Substitutions in a nanobody against bacterial acyl carrier protein

The site on bacterial acyl carrier protein poses a mixed chemical problem: exposed hydrophobic side chains lie among acids, a lysine and glutamines on a largely helical surface. A binder has to cover the nonpolar groups while accommodating polar neighbours that are costly to remove from water.

Target sequence: MSSVESVKIEVFSQISQQLENSSLIVTDDMPLIGGGSVLDSMKLVGLCLALEDKATEIGFDFDWTSDAAMSRSRSMFRTAGSLAAEFISQMESKI

Starting nanobody (VHH) sequence: DVQLVESGGGLVQPGGSLRLSCAASGFTISTDIMGWFRQAPGKEREFIGAIVVSRDQRFYAVSVKGRFTISRDNSKNTLYLQMNSLRPEDTAVYYCAAQLRDYGTGWYERYWGQGTLVTVSS

This is the structural model for those sequences.
Amino acid sequence: MSSVESVKIEVFSQISQQLENSSLIVTDDMPLIGGGSVLDSMKLVGLCLALEDKATEIGFDFDWTSDAAMSRSRSMFRTAGSLAAEFISQMESKI
Amino acid sequence: DVQLVESGGGLVQPGGSLRLSCAASGFTISTDIMGWFRQAPGKEREFIGAIVVSRDQRFYAVSVKGRFTISRDNSKNTLYLQMNSLRPEDTAVYYCAAQLRDYGTGWYERYWGQGTLVTVSS
């Protein structure tokens, strides 16, 4: 398993931990915002904090609150897949 | 045991103000995410706002931004919701929520208060 694939699995694991005992399986297309989302906004904040912790463990700072990150937020939070892609993109640009 | 107790609900006229309190026990609010939700009759529970307490960083739903303010008093282990410019559509049971990370498992757990009723009506 490549390091990129293992990081994606870790991002999906963090999303799953926000679902509280839900049996929902995290997939690339799982919506994270909007009417189809199983996450409320408070869970999204918690998810991003958990991703900050994981980024620190890996060796970079995950940015989700700056003006640049906020301009991408609708794209970044559209699905589990898009959030993982953004996390990995930031990891690759900052390591 | 984690407990959240809301107070301060009541009847208020449109355009009025009300402050809700949420007294927390069983944990210290300084390192957690806390927030407010509401549920109007026949509707699903709606996110109002949250605070990341360690960063003093606040997030609000679009429907209340500019009218509602979350604050806290760490010495009283209490979270507040200041509601201004109230409208009839703000009528709901308001719930305090805490989201705590279990550092042994890594899982997040959501805790809820019992709620306090706010009625905005002339």
């Amino acid at each position: 398993m490549s390091s990129v694939e293992s990081v994606k699995i870790e991002v999906f694991s963090q999303i799953s931990q926000q679902l509280e005992n839900s049996s929902l399986i995290v997939t690339d297309d799982m919506p994270l915002i909007g009417g189809g989302s199983v996450l409320d906004s408070m869970k999204l904040v918690g998810l991003c904090l958990a991703l900050e912790d994981k980024a620190t463990e890996i060796g970079f700072d995950f940015d989700w609150t700056s003006d640049a990150a906020m301009s991408r937020s609708r794209s970044m939070f559209r699905t589990a897949g898009s959030l993982a892609a953004e996390f990995i993109s930031q990891m690759e640009s900052k390591i | 045991d984690v407990q959240l107790v809301e107070s301060g609900g009541g009847l208020v006229q449109p355009g009025g103000s009300l402050r809700l309190s949420c007294a927390a026990s069983g944990f210290t609010i300084s390192t957690d995410i806390m927030g407010w939700f509401r549920q109007a009759p026949g509707k699903e529970r709606e996110f109002i706002g949250a605070i990341v307490v360690s960063r003093d960083q606040r997030f609000y739903a679009v429907s209340v931004k500019g009218r509602f303010t979350i604050s806290r008093d760490n010495s009283k282990n209490t979270l507040y919701l200041q509601m201004n410019s109230l409208r009839p559509e703000d009528t709901a049971v308001y719930y305090c929520a805490a989201q705590l990370r279990d550092y042994g498992t890594g899982w997040y757990e959501r805790y809820w208060g019992q709620g306090t009723l706010v009625t905005v009506s002339s």

All structures are predicted, and each effect comes from comparing computed assessments of the interfaces, with nothing measured. Numbering is sequential along each chain and follows no antibody scheme. Each design is ranked against the parent, meaning the best design so far.

At the start, binder residues Ile33, Phe37, Phe47, Ala97 and Arg110 surround target Met42, while binder Val52 and Phe59 extend the contact over target Val45, Leu49 and Trp64. Binder Arg55, Arg101 and Arg110 pair with target Glu52, Asp53 and Asp40, respectively. All substitutions are in the binder.

Design 1, M34I/R55N, replaces CDR1 Met34, which grazes target Met42, and CDR2 Arg55, which forms a salt bridge with target Glu52. Predicted affinity is essentially unchanged, and the parent stays. Ile34 remains marginal, Asn55 finds no lasting partner, and binder Ala97 loses its contact with Met42. The Glu52 bridge appears dispensable, at least in this combination.

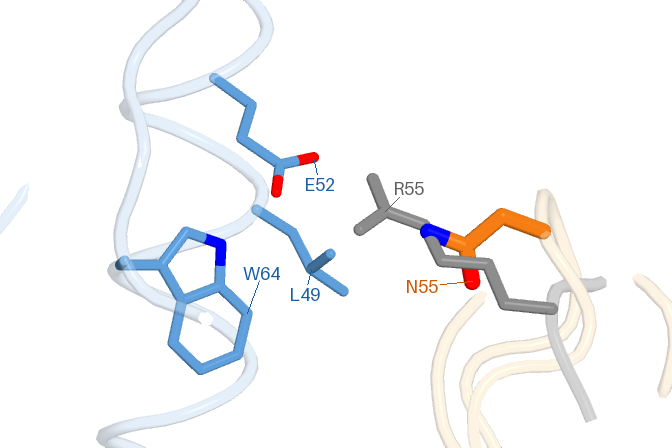
R55N beside target Leu49, Glu52 and Trp64, with the old side chain gray, the new one orange and target residues blue. Dashes in these pictures mark polar contacts in a single prediction; the text counts only contacts that most of the models share.

Design 2, I33G, removes a CDR1 side chain that rests against target Met42, Val45 and Leu49. The predicted effect is negative. The variant cannot be placed reliably, so its contacts are unknown, but glycine probably leaves this hydrophobic helical face less covered and may loosen the loop.

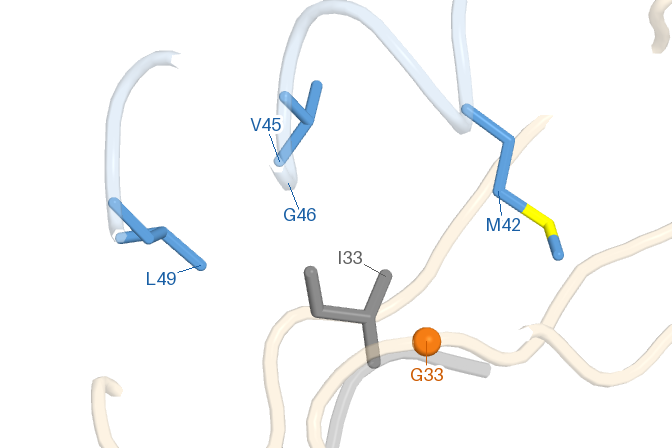
I33G with target Met42, Val45, Gly46 and Leu49.

Design 3, Q99D/W107Y, alters CDR3, where Gln99 hydrogen-bonds to target Gln18 and lies against Lys43, and Trp107 contacts target Gln17. It outperforms the parent in silico and takes its place. Asp99 forms a salt bridge with Lys43 and touches target Met42, while Tyr107 keeps the Gln17 contact and hydrogen-bonds to target Ser16. Elsewhere, binder Tyr108 gains a backbone hydrogen bond with Gln17, target Asp53 switches from binder Arg101 to Arg55, and binder Ile33 leaves target Leu49. Pairing an acid with the lysine plausibly helps, although neither substitution is tested alone.

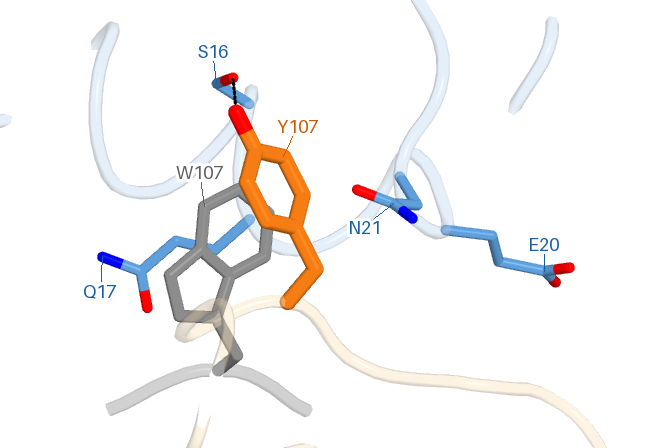
W107Y with target Ser16, Gln17, Glu20 and Asn21.

Design 4, A97W/D99E, enlarges two CDR3 residues that touch target Met42, with Asp99 also bridging to target Lys43. It is expected to be a far weaker binder. No dependable binding geometry emerges. An indole in place of a methyl group may crowd the methionine, and the longer acid could add to the strain.

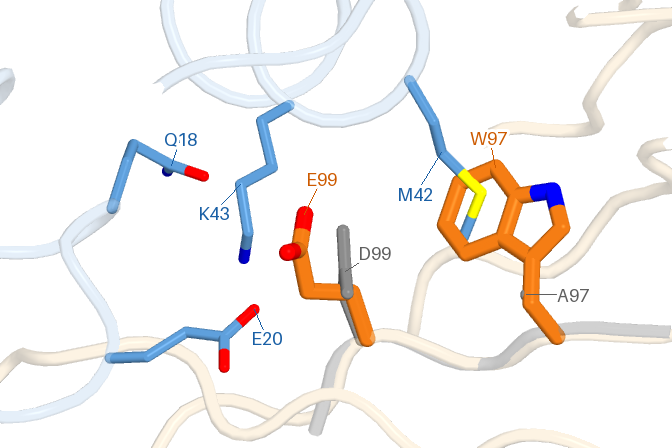
A97W/D99E laid onto the parent's pose, with target Gln18, Glu20, Met42 and Lys43.

Design 5, A97M/D99F, changes the same pair beside target Met42 and Lys43. Predicted affinity is much lower, and the binding mode is again uncertain. Phenylalanine cannot form the salt bridge, and both side chains are larger than before, suggesting that added hydrophobicity does not make up for excess bulk here.

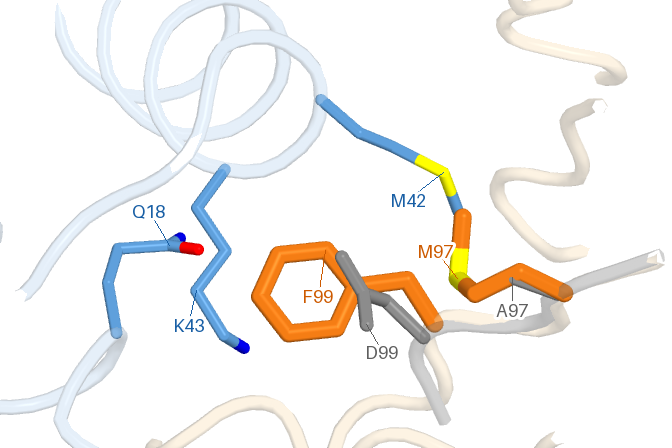
A97M/D99F laid onto the parent's pose, with target Gln18, Met42 and Lys43.

Design 6 is R101K/Y107Q. In CDR3, Arg101 now hydrogen-bonds to target Gln17, and Tyr107 engages target Ser16 and Gln17. The predicted effect is neutral, so neither substitution is kept. Lys101 preserves the Gln17 bond, while Gln107 bonds to the target backbone at Ser16 and Leu19 and contacts Gln17 and Ser22. This polar edge seems to accept alternative hydrogen-bonding arrangements.

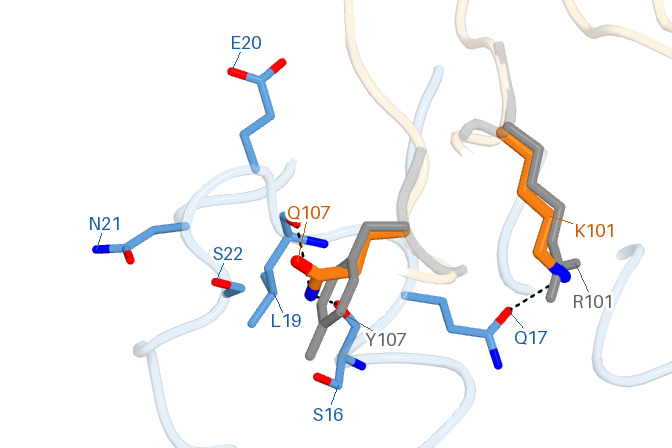
R101K/Y107Q with target Ser16, Gln17, Leu19 and Ser22.

Design 7, D32N, neutralizes a CDR1 aspartate that has no persistent contact with the target. Predicted affinity is higher, and this becomes the parent. Asn32 also stays out of contact, but its neighbour Ile33 regains target Leu49. The benefit is presumably indirect, arising from a shifted loop or from less negative charge near an acidic target.

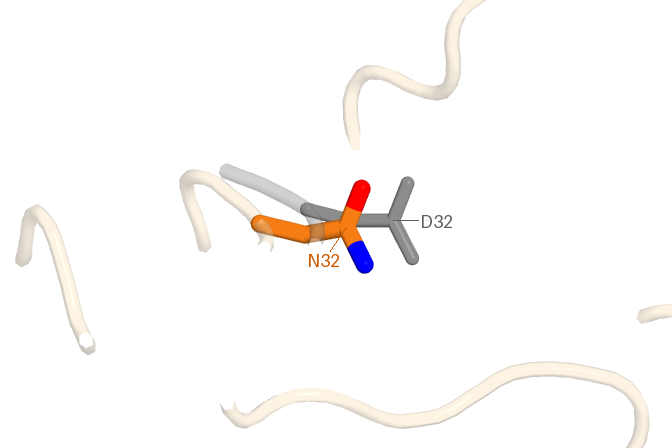
D32N, with no target residue close enough to be drawn.

Design 8, R55Y, puts an aromatic ring in place of the arginine paired with target Glu52. It underperforms in silico. Tyr55 only brushes target Asp53, although binder Arg110 gains a backbone hydrogen bond with target Glu20. Because asparagine is tolerated in design 1, the lost bridge is an incomplete explanation, and the rigid ring may suit this acidic edge poorly.

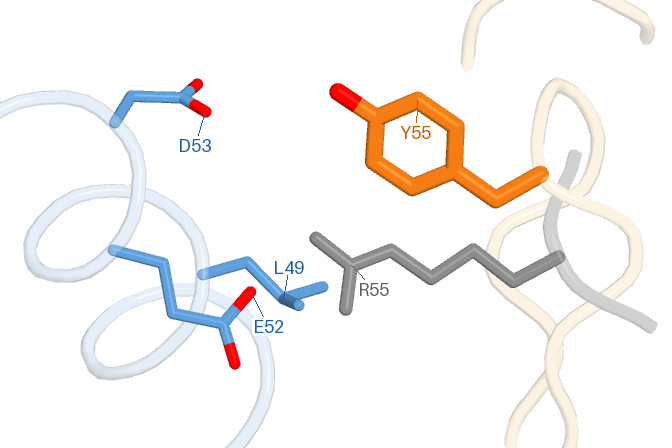
R55Y with target Leu49, Glu52 and Asp53.

Design 9 applies R101K alone, at the residue hydrogen-bonded to target Gln17. It performs on a par with the parent in silico and is not retained. Lys101 makes only glancing contact with Gln17, and binder Tyr107 loses its bond to target Ser16, so these polar contacts probably contribute little.

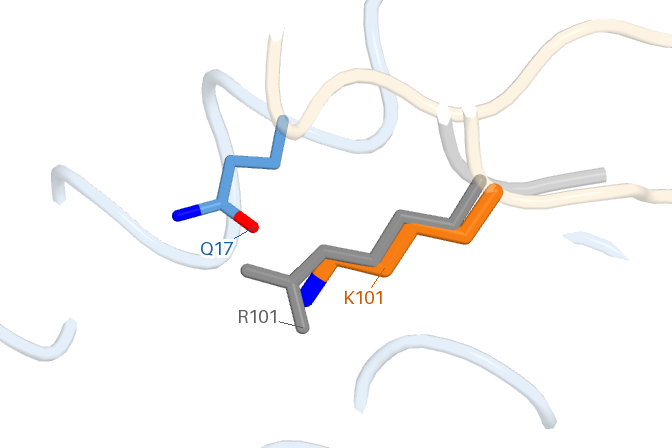
R101K with target Gln17.

Design 10, R55H/Y108N, replaces the partner of target Glu52 and a CDR3 tyrosine that lies against target Gln17 and Gln18. A weaker binder is expected. His55 holds no stable contact, whereas Asn108 keeps the backbone bond with Gln17 and hydrogen-bonds to Gln18. Binder Arg110 again bonds to target Glu20. The new polar contacts apparently do not offset the combined loss of charge pairing and aromatic packing.

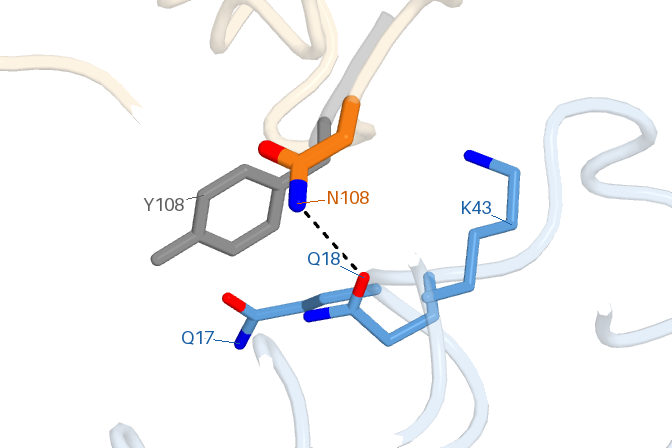
Y108N with target Gln17, Gln18 and Lys43.

Design 11, Q57L/D102T, changes CDR2 Gln57, which skims target Thr65, and CDR3 Asp102, which has no regular partner. The predicted effect is positive, and both substitutions are carried forward. Leu57 packs against target Trp64, and the CDR3 contacts reorganize. Binder Arg101 returns to target Asp53, Gly106 and Tyr108 form backbone hydrogen bonds with target Gln18 and Lys43, and Tyr108 now covers target Gly46 and Leu49. Binder Asp99 loses its bridge to Lys43, and Tyr107 leaves target Ser16. Leucine suits the indole surface and removing an acid may ease repulsion, but the contributions cannot be separated.

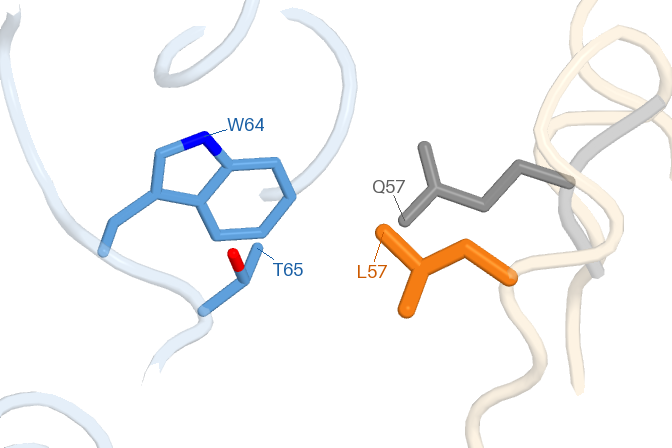
Q57L with target Trp64 and Thr65.

Design 12, T105N/Y108N, replaces CDR3 Thr105, in faint contact with target Gln17, and Tyr108, which engages target Lys43, Gly46 and Leu49. Predicted affinity is about the same, and the parent stands. Both asparagines sit loosely near Gln17, and binder Gly106 loses its bond to target Gln18. Binder Tyr107 takes over the Leu49 contact, which may compensate for the missing ring.

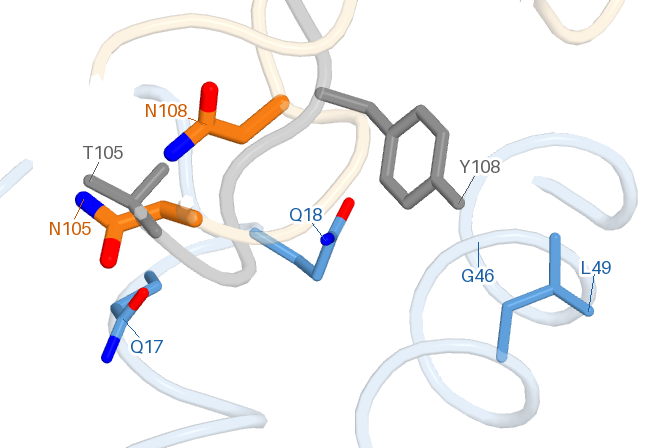
T105N/Y108N with target Gln17, Gln18, Gly46 and Leu49.

Design 13 is M34L/R110D. Met34 scarcely reaches target Met42, whereas CDR3 Arg110 pairs with target Asp40 and lies along Met42 and Lys43. The design underperforms severely in silico and yields no trustworthy placement. Charge reversal would set one carboxylate against another at Asp40, a likely cause, although a contribution from Leu34 is not excluded.

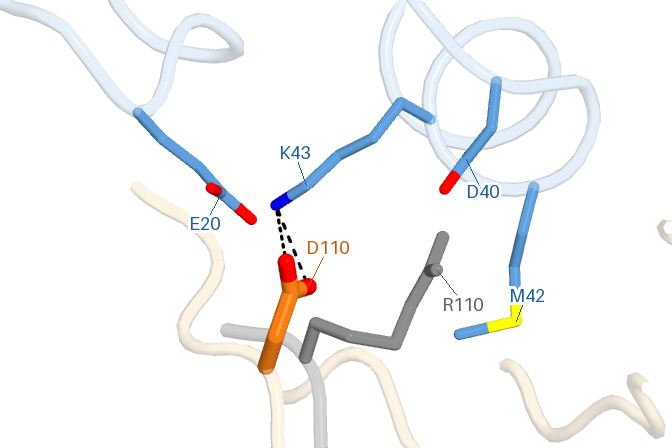
R110D with target Glu20, Asp40, Met42 and Lys43.

Design 14, D99E/R101L, lengthens the acid touching target Met42 and removes the arginine paired with target Asp53. The predicted effect is strongly negative. Glu99 contacts target Met42 and Lys43 without forming a salt bridge, and Leu101 is disengaged. Binder Gly106 and Tyr108 lose their backbone bonds, and Tyr108 leaves target Gly46. Either substitution could be unsettling CDR3 as a whole.

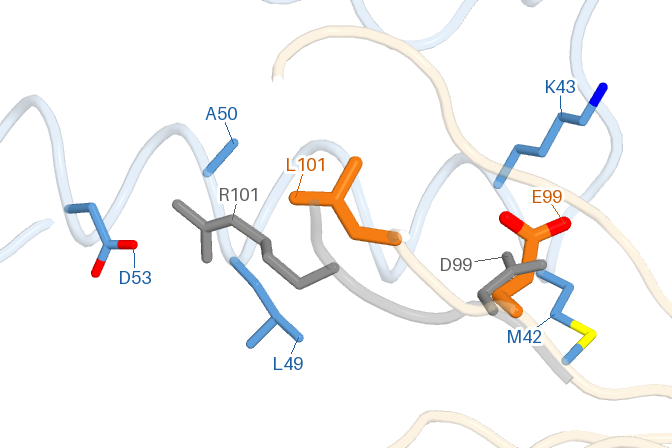
D99E/R101L with target Met42, Lys43, Leu49, Ala50 and Asp53.

Design 15, A50I/G106T, enlarges CDR2 Ala50, at the fringe of target Met42, and Gly106, whose backbone bonds to target Gln18. Predicted affinity is lower. Ile50 contacts target Met42 and Val45, while Thr106 hydrogen-bonds to target Gln14 and Gln17 and touches the target's own Ala50. However, binder Phe47 loses Met42 and Tyr108 loses target Leu49, so the added bulk seems to displace existing packing.

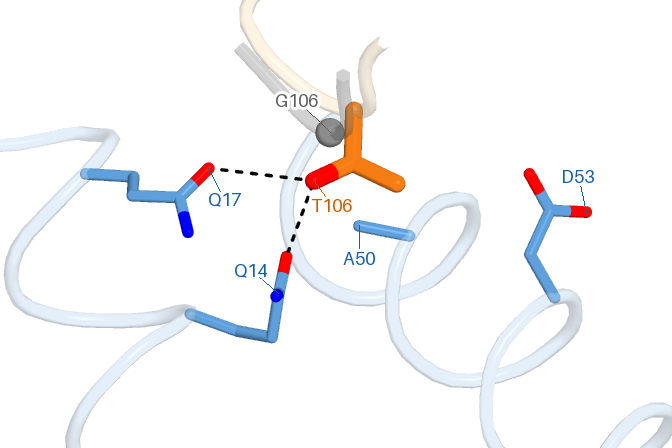
G106T with target Gln14, Gln17, Ala50 and Asp53.

Design 16, R101G/G106D, replaces the partners of target Asp53 and Gln18. It is expected to be a weaker binder. Gly101 has no consistent contact, Asp106 just reaches target Gln17, and binder Tyr108 loses its hold on target Lys43, Gly46 and Leu49. Binder Asp99 regains Lys43 and Tyr107 meets target Ser22, but binder Arg110 now sits near the like charge of Lys43. A more acidic loop with altered flexibility may fit this surface less well.

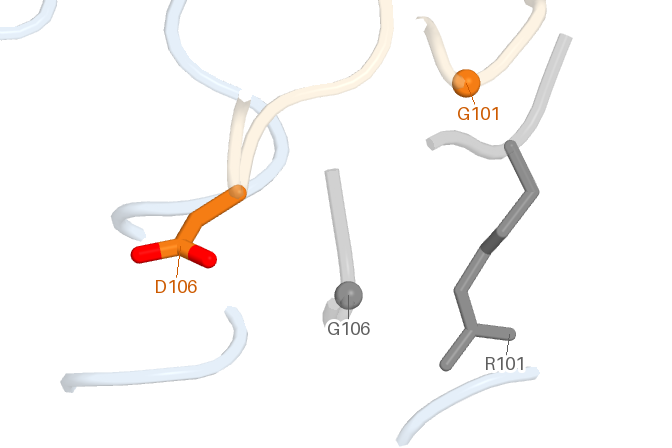
R101G/G106D with the parent laid onto the new pose and no target residue close enough to be drawn.

Design 17, R110M, substitutes a long neutral side chain for the arginine that pairs with target Asp40 and contacts Met42 and Lys43. Predicted affinity is far lower. Met110 retains only Met42. Binder Arg101, Gly106 and Tyr108 lose target Asp53, Gln18 and Gly46, respectively, although Asp99 regains its Lys43 bridge and Tyr108 meets Gln18. This single substitution isolates position 110 and suggests that its salt bridge helps anchor the loop.

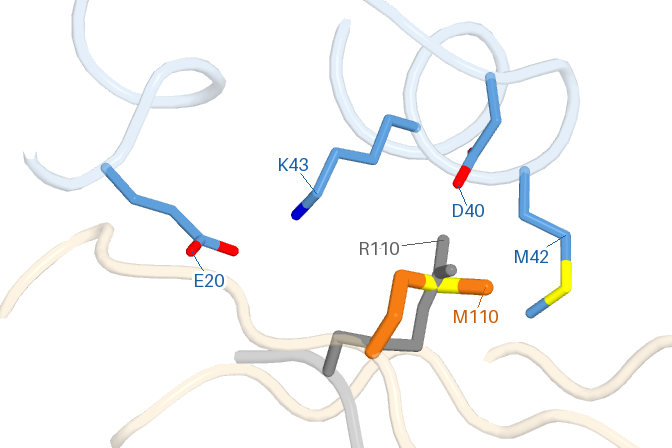
R110M with target Glu20, Asp40, Met42 and Lys43.

Design 18, M34I/Y107N, changes two residues with only light contacts, Met34 at target Met42 and Tyr107 at target Gln17, Gln18 and Lys43. It underperforms the parent in silico. Both replacements remain peripheral. Binder Asp99 regains Lys43 and Tyr108 shifts toward Gln17 and Gln18, but the bonds from binder Arg101, Gly106 and Tyr108 to target Asp53, Gln18 and Lys43 disappear. Direct contacts at the substituted positions do not explain the result, and Tyr107 may help shape the loop.

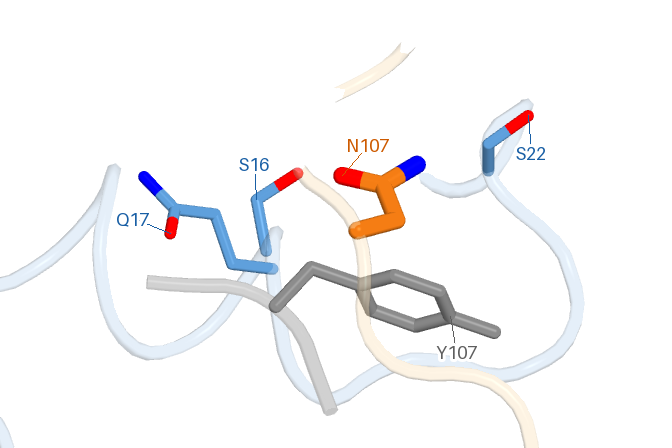
Y107N with the parent laid onto the new pose, showing target Ser16, Gln17 and Ser22.

The best design overall is design 11, which carries D32N/Q57L/Q99D/D102T/W107Y. It is expected to be a much stronger binder than the starting nanobody, and its interface is modelled with confidence.

Its sequence: DVQLVESGGGLVQPGGSLRLSCAASGFTISTNIMGWFRQAPGKEREFIGAIVVSRDLRFYAVSVKGRFTISRDNSKNTLYLQMNSLRPEDTAVYYCAADLRTYGTGYYERYWGQGTLVTVSS

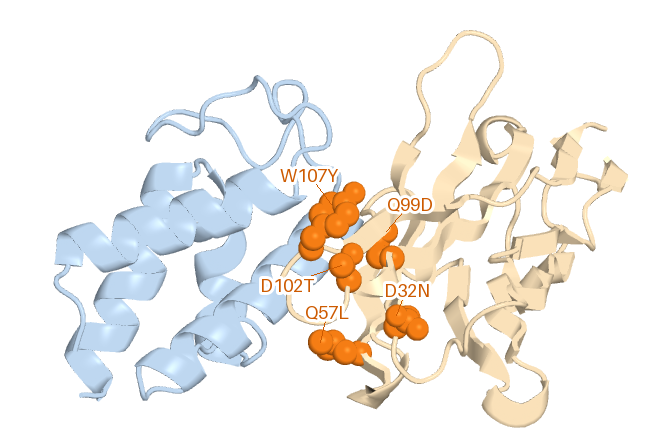
The whole final complex, with the target pale blue, the binder pale orange and side chains that differ from the start as orange spheres.

For this target, the predictions favor a closely fitted hydrophobic surface over Met42, Val45, Leu49 and Trp64, supplied by binder Ile33, Phe37, Phe47, Val52, Leu57 and Phe59, with a CDR3 tyrosine also reaching Leu49. Compact residues are preferred at binder positions 50, 97, 99 and 106 (alanine, alanine, aspartate and glycine), although that evidence comes from paired substitutions. Among the charged contacts, binder Arg110 opposite target Asp40 has the clearest support. Arg101 opposite target Asp53 appears useful, while Arg55 near target Glu52 is a reasonable choice whose bridge is not always needed.

The predictions also favor neutral residues over aspartate at binder positions 32 and 102, outside the direct interface, and allow some variation along the target's Ser16 to Gln18 edge. They argue against removing the Ile33 side chain, crowding target Met42, and neutralizing or reversing the charge at binder position 110.